The starting design was a 70-residue minibinder against EthD, an ethyl tert-butyl ether degradation protein from Mycobacteriales.

Target sequence: MKSVVVLYGEPTNREEFDAHYVSTHVPLASKLPGLKEYTYGRCADASGAPAPYYYLARLVFDTAQKRTEALGSPEMAAAGADVATFASGGATILLVDDEFAGL

Starting design: SEERAAEFRRLVDEFLEGMLRIFRRVVPNADLRVDEGTITLEVDGRPVSIRFIFEESDVDSFAEFLRRNQ

Predicted structure:
Amino acid sequence: MKSVVVLYGEPTNREEFDAHYVSTHVPLASKLPGLKEYTYGRCADASGAPAPYYYLARLVFDTAQKRTEALGSPEMAAAGADVATFASGGATILLVDDEFAGL
Amino acid sequence: SEERAAEFRRLVDEFLEGMLRIFRRVVPNADLRVDEGTITLEVDGRPVSIRFIFEESDVDSFAEFLRRNQ
């Protein structure tokens, strides 16, 4: 499994971020070619302090090649353009080689 | 090795430039820059940065993608 993890920084307006993400961004990102799994949610610091990130999204692909093709796709360009309209706190995109602990 | 690391950096740069070409077709008025794995764009006067962190294990897939799409 190969995944993309997106970490969003604190936005200028949380309510606007949340509404746009669900209504507009999720449908756009769901069109990525080869996408196997897509999960997202709000982050909180375990201690209750301000968290360094507001949202985390995880997008899963079967192979590195499928992930790379998605990253270079027009659908990714459309999703990235959308990020610029709502992610006032920025975004960090991590390419992750998923490992399973063998439960 | 230093050779593999240099190849990785070169392929990352080429891949990001390819993504920017596609992105510019979608957002033609955005100011786009690549700096140390970060794409910075400005939309409506608000700078938004998108930082990529790549694994060296992706080198072969980046090379294959670039070959097919150039």

The binder's third strand ran alongside a target strand, with S49, R51 and I53 making backbone hydrogen bonds to target A91, I93 and L95. Its first helix laid hydrophobic side chains against a helical surface that included target T68, L71, A77 and A81. Its second helix met target residues A64 to G72, with salt bridges from D58 to target R67 and from R68 to target E69.

Nothing was tested at the bench, so all structures and effects on binding are model predictions. Each trial was built on the reference, meaning the best design up to that point, and compared with it. Residues belong to the binder unless marked as the target's.

## Trial 1: positions 22 and 53

The first trial made I22->F + I53->D. In the first helix, I22 rested against target A77, while I53 paired through its backbone with target I93 and L95 and leaned its side chain on target L94. Predicted affinity was lower, and the starting design remained the reference. The model could not place the variant reliably. A ring may have been too bulky at 22, or aspartate, charged and a poor strand former, may have disturbed the pairing.

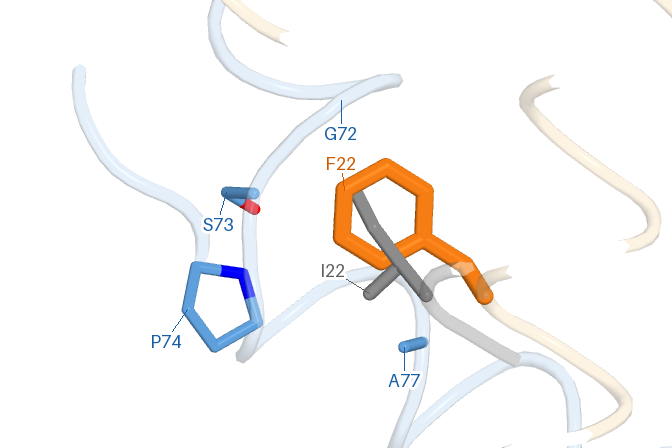
I22->F near target G72, S73, P74 and A77, with the old side chain in gray, the new one in orange and target residues in blue. These views use one predicted model apiece and draw its polar contacts as dashes; some don't hold up in repeat predictions, and the text doesn't count them.

## Trial 2: position 65

F65->K replaced a ring in the second helix that lay across target T68, E69 and G72. The variant was a poorer predicted binder and was dropped. Its position on the target was uncertain. Although lysine could in principle pair with target E69, a flexible, charged chain probably made a poor substitute for a flat ring over the surface exposed by a glycine.

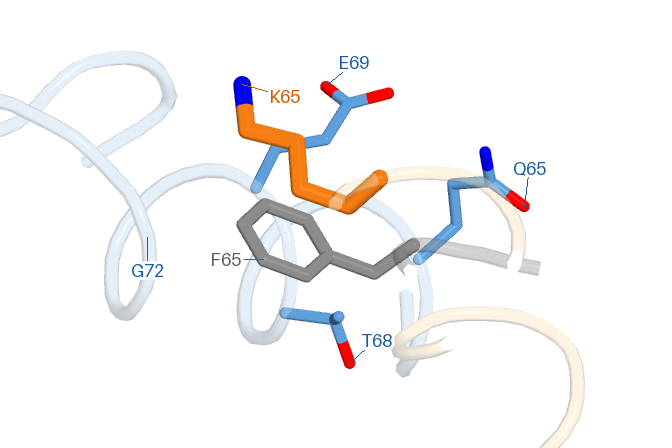
F65->K with target Q65, T68, E69 and G72.

## Trial 3: positions 26, 51 and 54

The changes were V26->I + R51->L + F54->W. V26, in the first helix, touched target A77; R51 made backbone bonds to target A91 and I93; and F54, in the loop after the third strand, contacted target L95. Computed binding went down, so none was kept. With no dependable model of the complex, the loss could not be assigned to the larger side chains at 26 and 54 or to the removal of arginine.

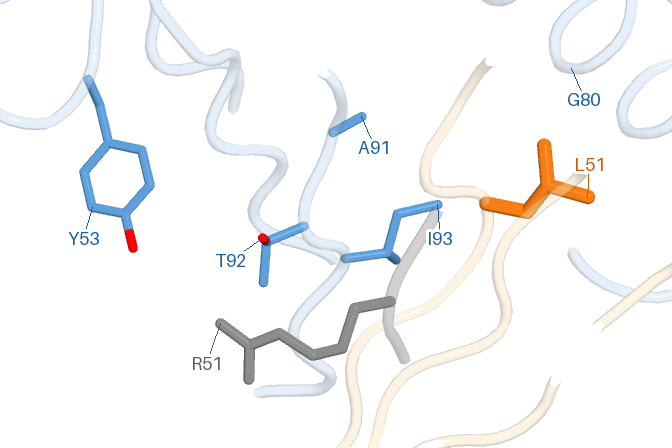
R51->L, with the variant superimposed on the reference pose, beside target Y53, G80, A91, T92 and I93.

## Trial 4: positions 22 and 55

Next came I22->G + E55->Q. I22 lay against target A77, and the loop residue E55 sat close to the like charge of target D97. Predicted binding was improved, and this design became the reference. Q55 formed a hydrogen bond to the backbone of target L95, G22 only grazed target A77, and V26 gained contact with target A81. The neutral amide plausibly relieved repulsion, and glycine may have let the helix settle closer, but the two effects were not separated.

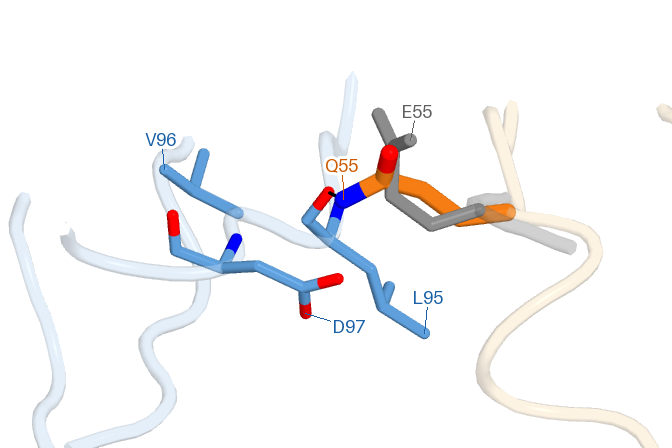
E55->Q with target L95, V96 and D97.

## Trial 5: position 49

S49->P altered a third-strand residue whose backbone was hydrogen-bonded to target A91. The result was a better predicted binder, and it was carried forward. P49 kept the bond and added contact with G90 in a target loop. Proline has no amide hydrogen to donate and often disrupts strands, but its carbonyl can still accept a bond. Here its ring probably added surface while stiffening the end of the paired segment.

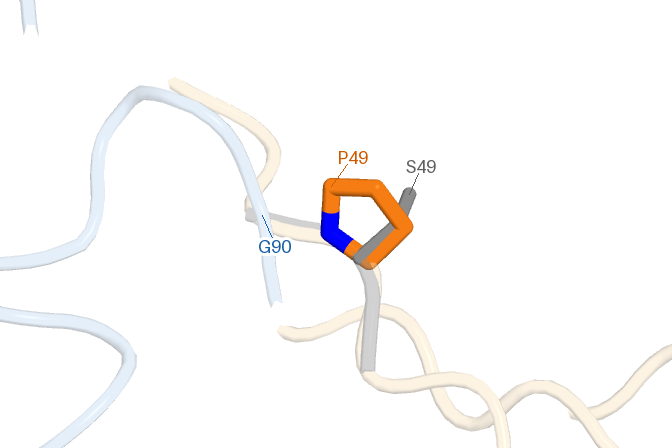
S49->P beside target G90.

## Trial 6: position 51

R51->Y was tried alone. Besides its backbone bonds to target A91 and I93, the arginine touched target T92 in this reference. Predicted affinity was much lower, and the change was discarded. No reliable complex emerged. Since tyrosine can make the same backbone bonds, the side chain evidently mattered, perhaps through arginine's charge or flexibility.

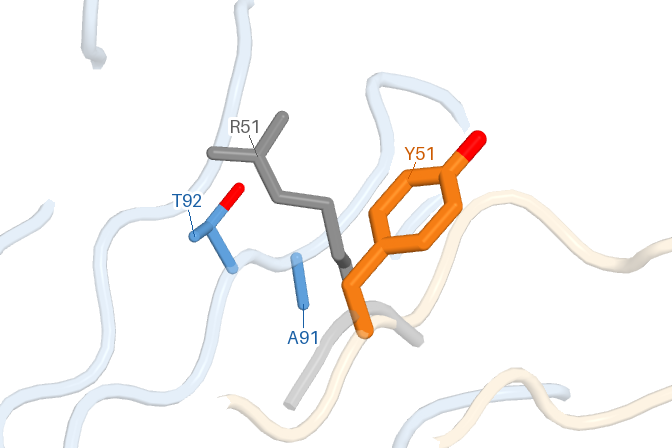
R51->Y with target A91 and T92.

## Trial 7: positions 48, 52 and 64

This trial combined V48->F + F52->V + E64->L. On the third strand, V48 met target A84 and F52 met target M76 and I93; in the second helix, E64 lay against target Q65. Computed binding fell steeply, leaving the reference as it was. The model found no convincing placement. Crowding at 48, a cavity at 52 and the loss of a polar side chain at 64 were all possible causes.

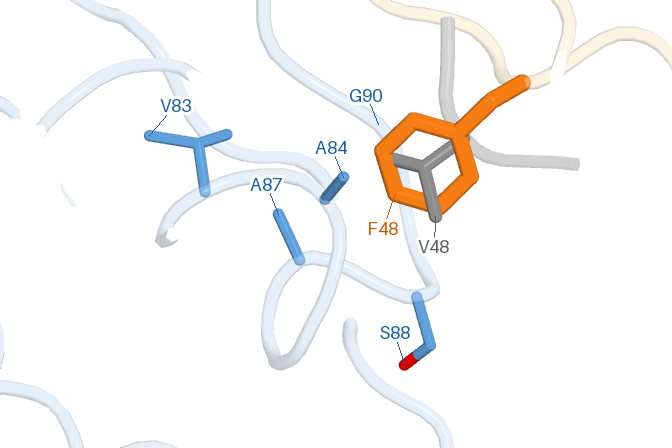
V48->F among target V83, A84, A87, S88 and G90.

## Trial 8: position 19

M19->T changed a first-helix residue that reached target M76. The variant was a far poorer predicted binder and was set aside. Its binding mode could not be modelled with confidence. Threonine is shorter, more polar and less suited to a helix than methionine, so it may have both lost reach and unsettled the helix.

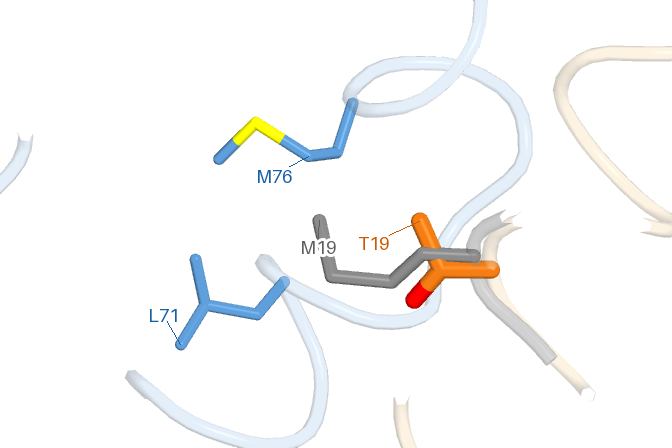
M19->T with target L71 and M76.

## Trial 9: positions 23 and 48

In F23->W + V48->T, the first-helix ring had covered target A77 and G80, and the valine had touched target A84. Predicted binding was sharply reduced, and neither change was retained. W23 hydrogen-bonded to the backbone of target L71 and contacted target M76 and A77, while T48 made no consistent contact. Nearby, V26 moved from target A81 to P74, M19 moved from target M76 to L71, and F15 lost target G72. The first helix appeared to have shifted, possibly to accommodate the larger ring, and the new bond did not compensate.

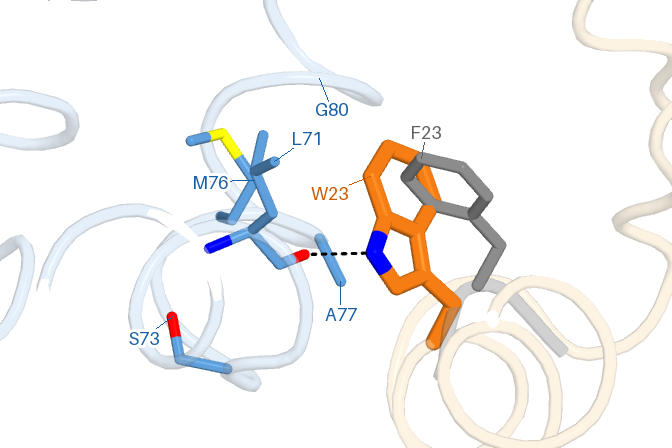
F23->W, with the earlier binder superimposed on the new pose, near target L71, S73, M76, A77 and G80.

## Trial 10: positions 41, 59 and 65

The changes were L41->I + V59->I + F65->Y. L41, on the second strand, touched target A84; V59, in the second helix, had no regular target contact; and F65 spanned target T68, E69 and G72. Computed binding went up, and all three entered the reference. I41 still met target A84, and I59 stayed out of the interface. Y65 preserved the ring's contacts and added a hydrogen bond to the backbone of target G72. That bond was the most visible explanation, although the isoleucines may have contributed.

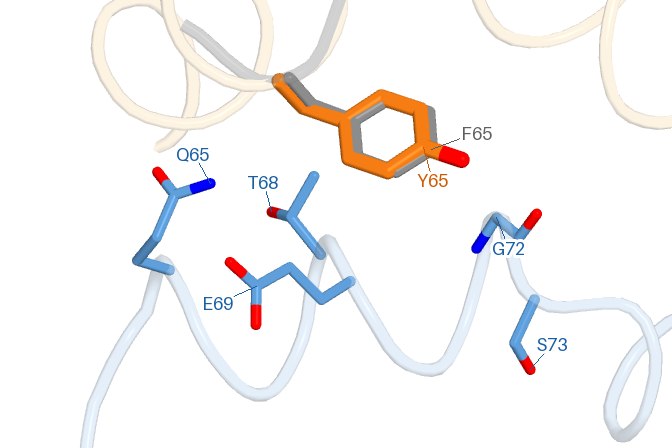
F65->Y with target Q65, T68, E69, G72 and S73.

## Trial 11: positions 50 and 62

I50->L + F62->Y followed. On the third strand, I50 sat against target V83 and I93, while F62 in the second helix only brushed target T68 and L95. Predicted affinity was higher, making this the new reference. L50 kept its neighbors and also reached target G80. Both Y62 and S61 rested on target T68, though M19 lost its contact with target M76. Leucine branches farther from the backbone than isoleucine and may have filled the space between the target's helix and strand better.

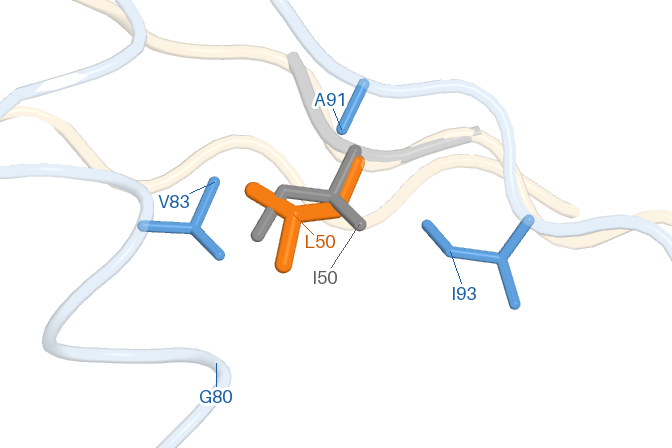
I50->L with target G80, V83, A91 and I93.

## Trial 12: positions 51 and 61

R51->F + S61->T involved the strand-pairing arginine and a second-helix serine that touched target A64, Q65 and T68 and hydrogen-bonded to the last of these. Computed binding dropped a long way, and the pair was rejected. F51 retained the backbone bonds to target A91 and I93 and contacted target T92. T61 kept the serine's neighbors but lost its hydrogen bond. That loss may have mattered, as may the removal of arginine, which had already been costly on its own.

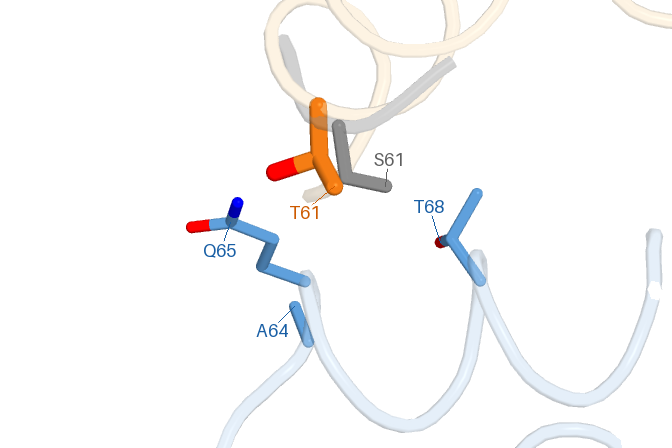
S61->T with target A64, Q65 and T68.

## Trial 13: positions 29, 46 and 50

This trial made N29->D + R46->K + L50->I. Neither N29, in a loop, nor R46, on the third strand, had a lasting target contact, whereas L50 met target G80, V83 and I93. The design was a much poorer predicted binder and went no further. D29 and K46 also stayed clear of the target. I50 lost target G80, and R51 gained contact with target T92. This was consistent with a preference for leucine at 50, but so small a difference in contacts did not fully explain so large a drop.

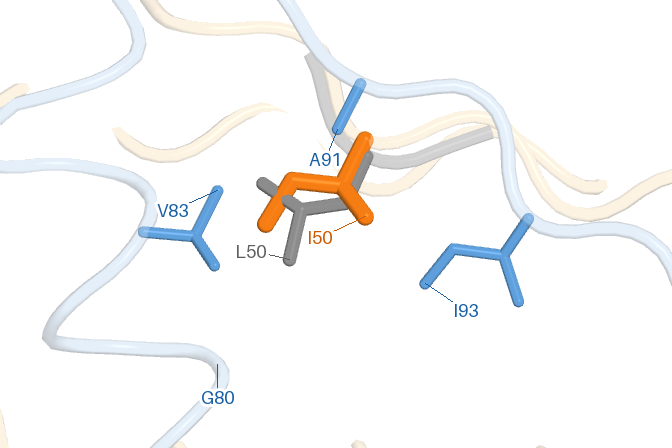
L50->I with target G80, V83, A91 and I93.

## Trial 14: position 19

M19->T was tried on the current reference, in which methionine made only glancing contact with target L71 and M76. Predicted binding was reduced, and methionine stayed. T19 had no persistent target contact. In the second helix, S61 and E64 drew away from target Q65, and S61 lay less closely against target T68. These distant effects suggested that M19 helped hold the binder's helices in position.

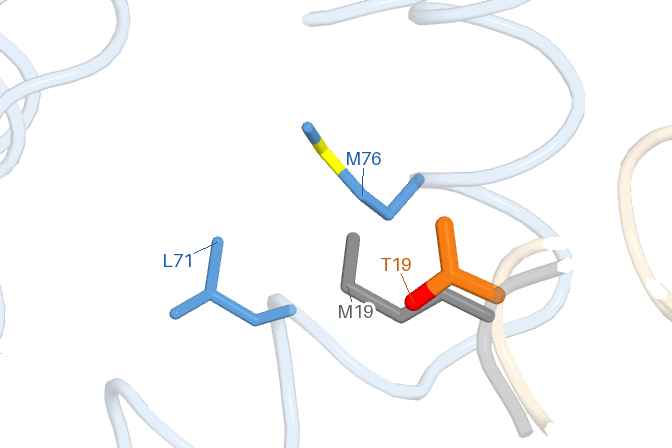
M19->T beside target L71 and M76.

## Trial 15: positions 15, 51 and 53

The set was F15->N + R51->H + I53->R. F15, in the first helix, covered target T68, L71 and G72. R51 and I53 paired with the target strand, and I53 also touched target L94. Predicted affinity was far lower, so the reference stood. The variant had no well-defined position on the target. Replacing two hydrophobic interface residues with polar ones was a likely cost, confounded by another substitution of R51.

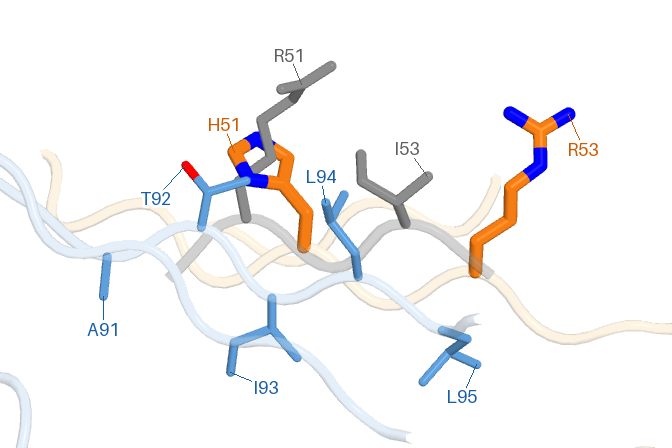
I53->R and R51->H along target A91, T92, I93, L94 and L95.

## Trial 16: positions 58 and 61

D58->Y + S61->A changed two second-helix residues. D58 formed a salt bridge with target R67 while lying near the like charge of target D97, and S61 hydrogen-bonded to target T68 and touched target A64 and Q65. Computed binding went down markedly, and both changes were abandoned. The model gave no trustworthy arrangement. Tyrosine could not form the salt bridge, nor alanine the side-chain hydrogen bond, which probably outweighed any relief of repulsion.

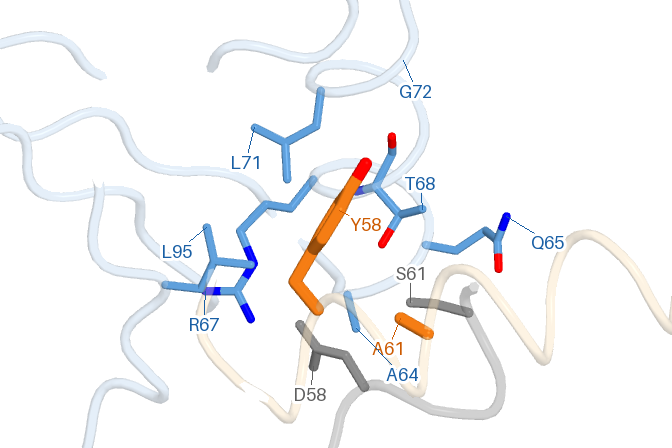
D58->Y and S61->A, with the variant superimposed on the reference pose, near target A64, Q65, R67, T68, L71, G72 and L95.

## Trial 17: positions 22, 58 and 65

The changes were G22->V + D58->N + Y65->F. G22 just reached target A77, D58 paired with target R67, and Y65 lay over target T68, E69 and G72, bonding to the glycine's backbone. Predicted binding was greatly reduced, and the variant was not kept. V22 contacted target G72 and A77. N58 hydrogen-bonded to target D97, but the salt bridge was gone. F65 lacked the hydroxyl's bond and now met target T68 and L71. Despite some gains elsewhere, F15 lost target T68 and G72, and F23 lost target A81. The helices seemed to have been displaced, though no single change could be blamed.

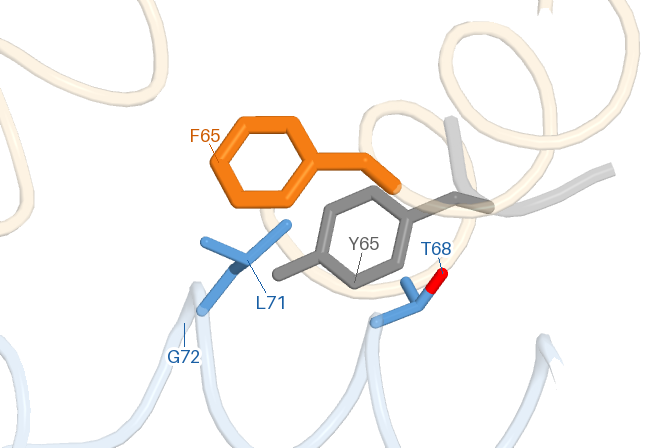
Y65->F, with the earlier binder superimposed on the new pose, beside target T68, L71 and G72.

## Trial 18: position 62

Y62->L replaced a second-helix ring that rested on target T68. The variant was a better predicted binder and became the reference. L62 made only slight contact with target T68, while Q55 eased away from target L95 and S61 from target T68, both keeping their hydrogen bonds. The contacts did not explain the gain. Leucine favors helices and may have fitted the binder's own core better.

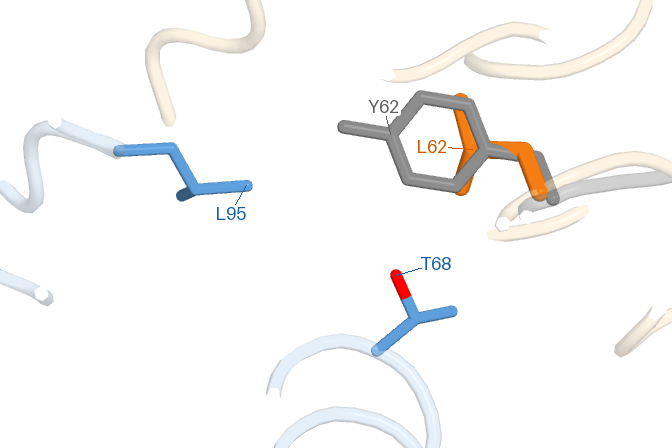
Y62->L with target T68 and L95.

## The final design

The design from trial 18 was the best overall, a far better predicted binder than the start, with a confidently modelled interface. It carried I22->G + L41->I + S49->P + I50->L + E55->Q + V59->I + F62->L + F65->Y.

Final design: SEERAAEFRRLVDEFLEGMLRGFRRVVPNADLRVDEGTITIEVDGRPVPLRFIFQESDIDSLAEYLRRNQ

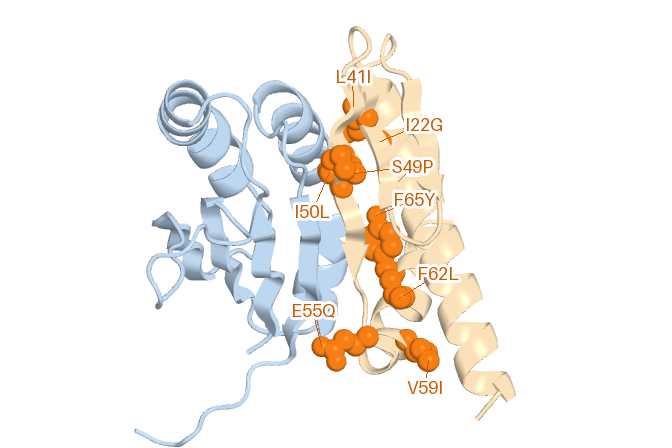
The whole final complex, with the target in pale blue, the binder in pale orange and side chains that differ from the start as orange spheres.

## What the target wants

The predictions favored a binder strand paired through positions 49, 51 and 53 with target A91, I93 and L95, flanked by hydrophobic side chains. Single changes supported proline at 49, arginine at 51, methionine at 19, leucine at 62 and a ring rather than lysine at 65.

Evidence from combined changes was less direct. It favored leucine at 50 beside target G80, isoleucine at 53, neutral glutamine at 55 near target D97, and tyrosine at 65 bonding to target G72. F15, F23, V26, V48 and F52 covered the target's helices and the adjoining strand, with glycine at 22 leaving room near target A77. At the polar edge, the preferred designs kept D58 against target R67 and S61 against target T68, along with the untested salt bridge from R68 to target E69.

The predictions argued against replacing R51, putting polar residues at the hydrophobic contacts, giving up the polar bonds at 58 and 61, or adding bulk at 22, 23 and 48, where the binder already lay close to the target's small alanines and glycines.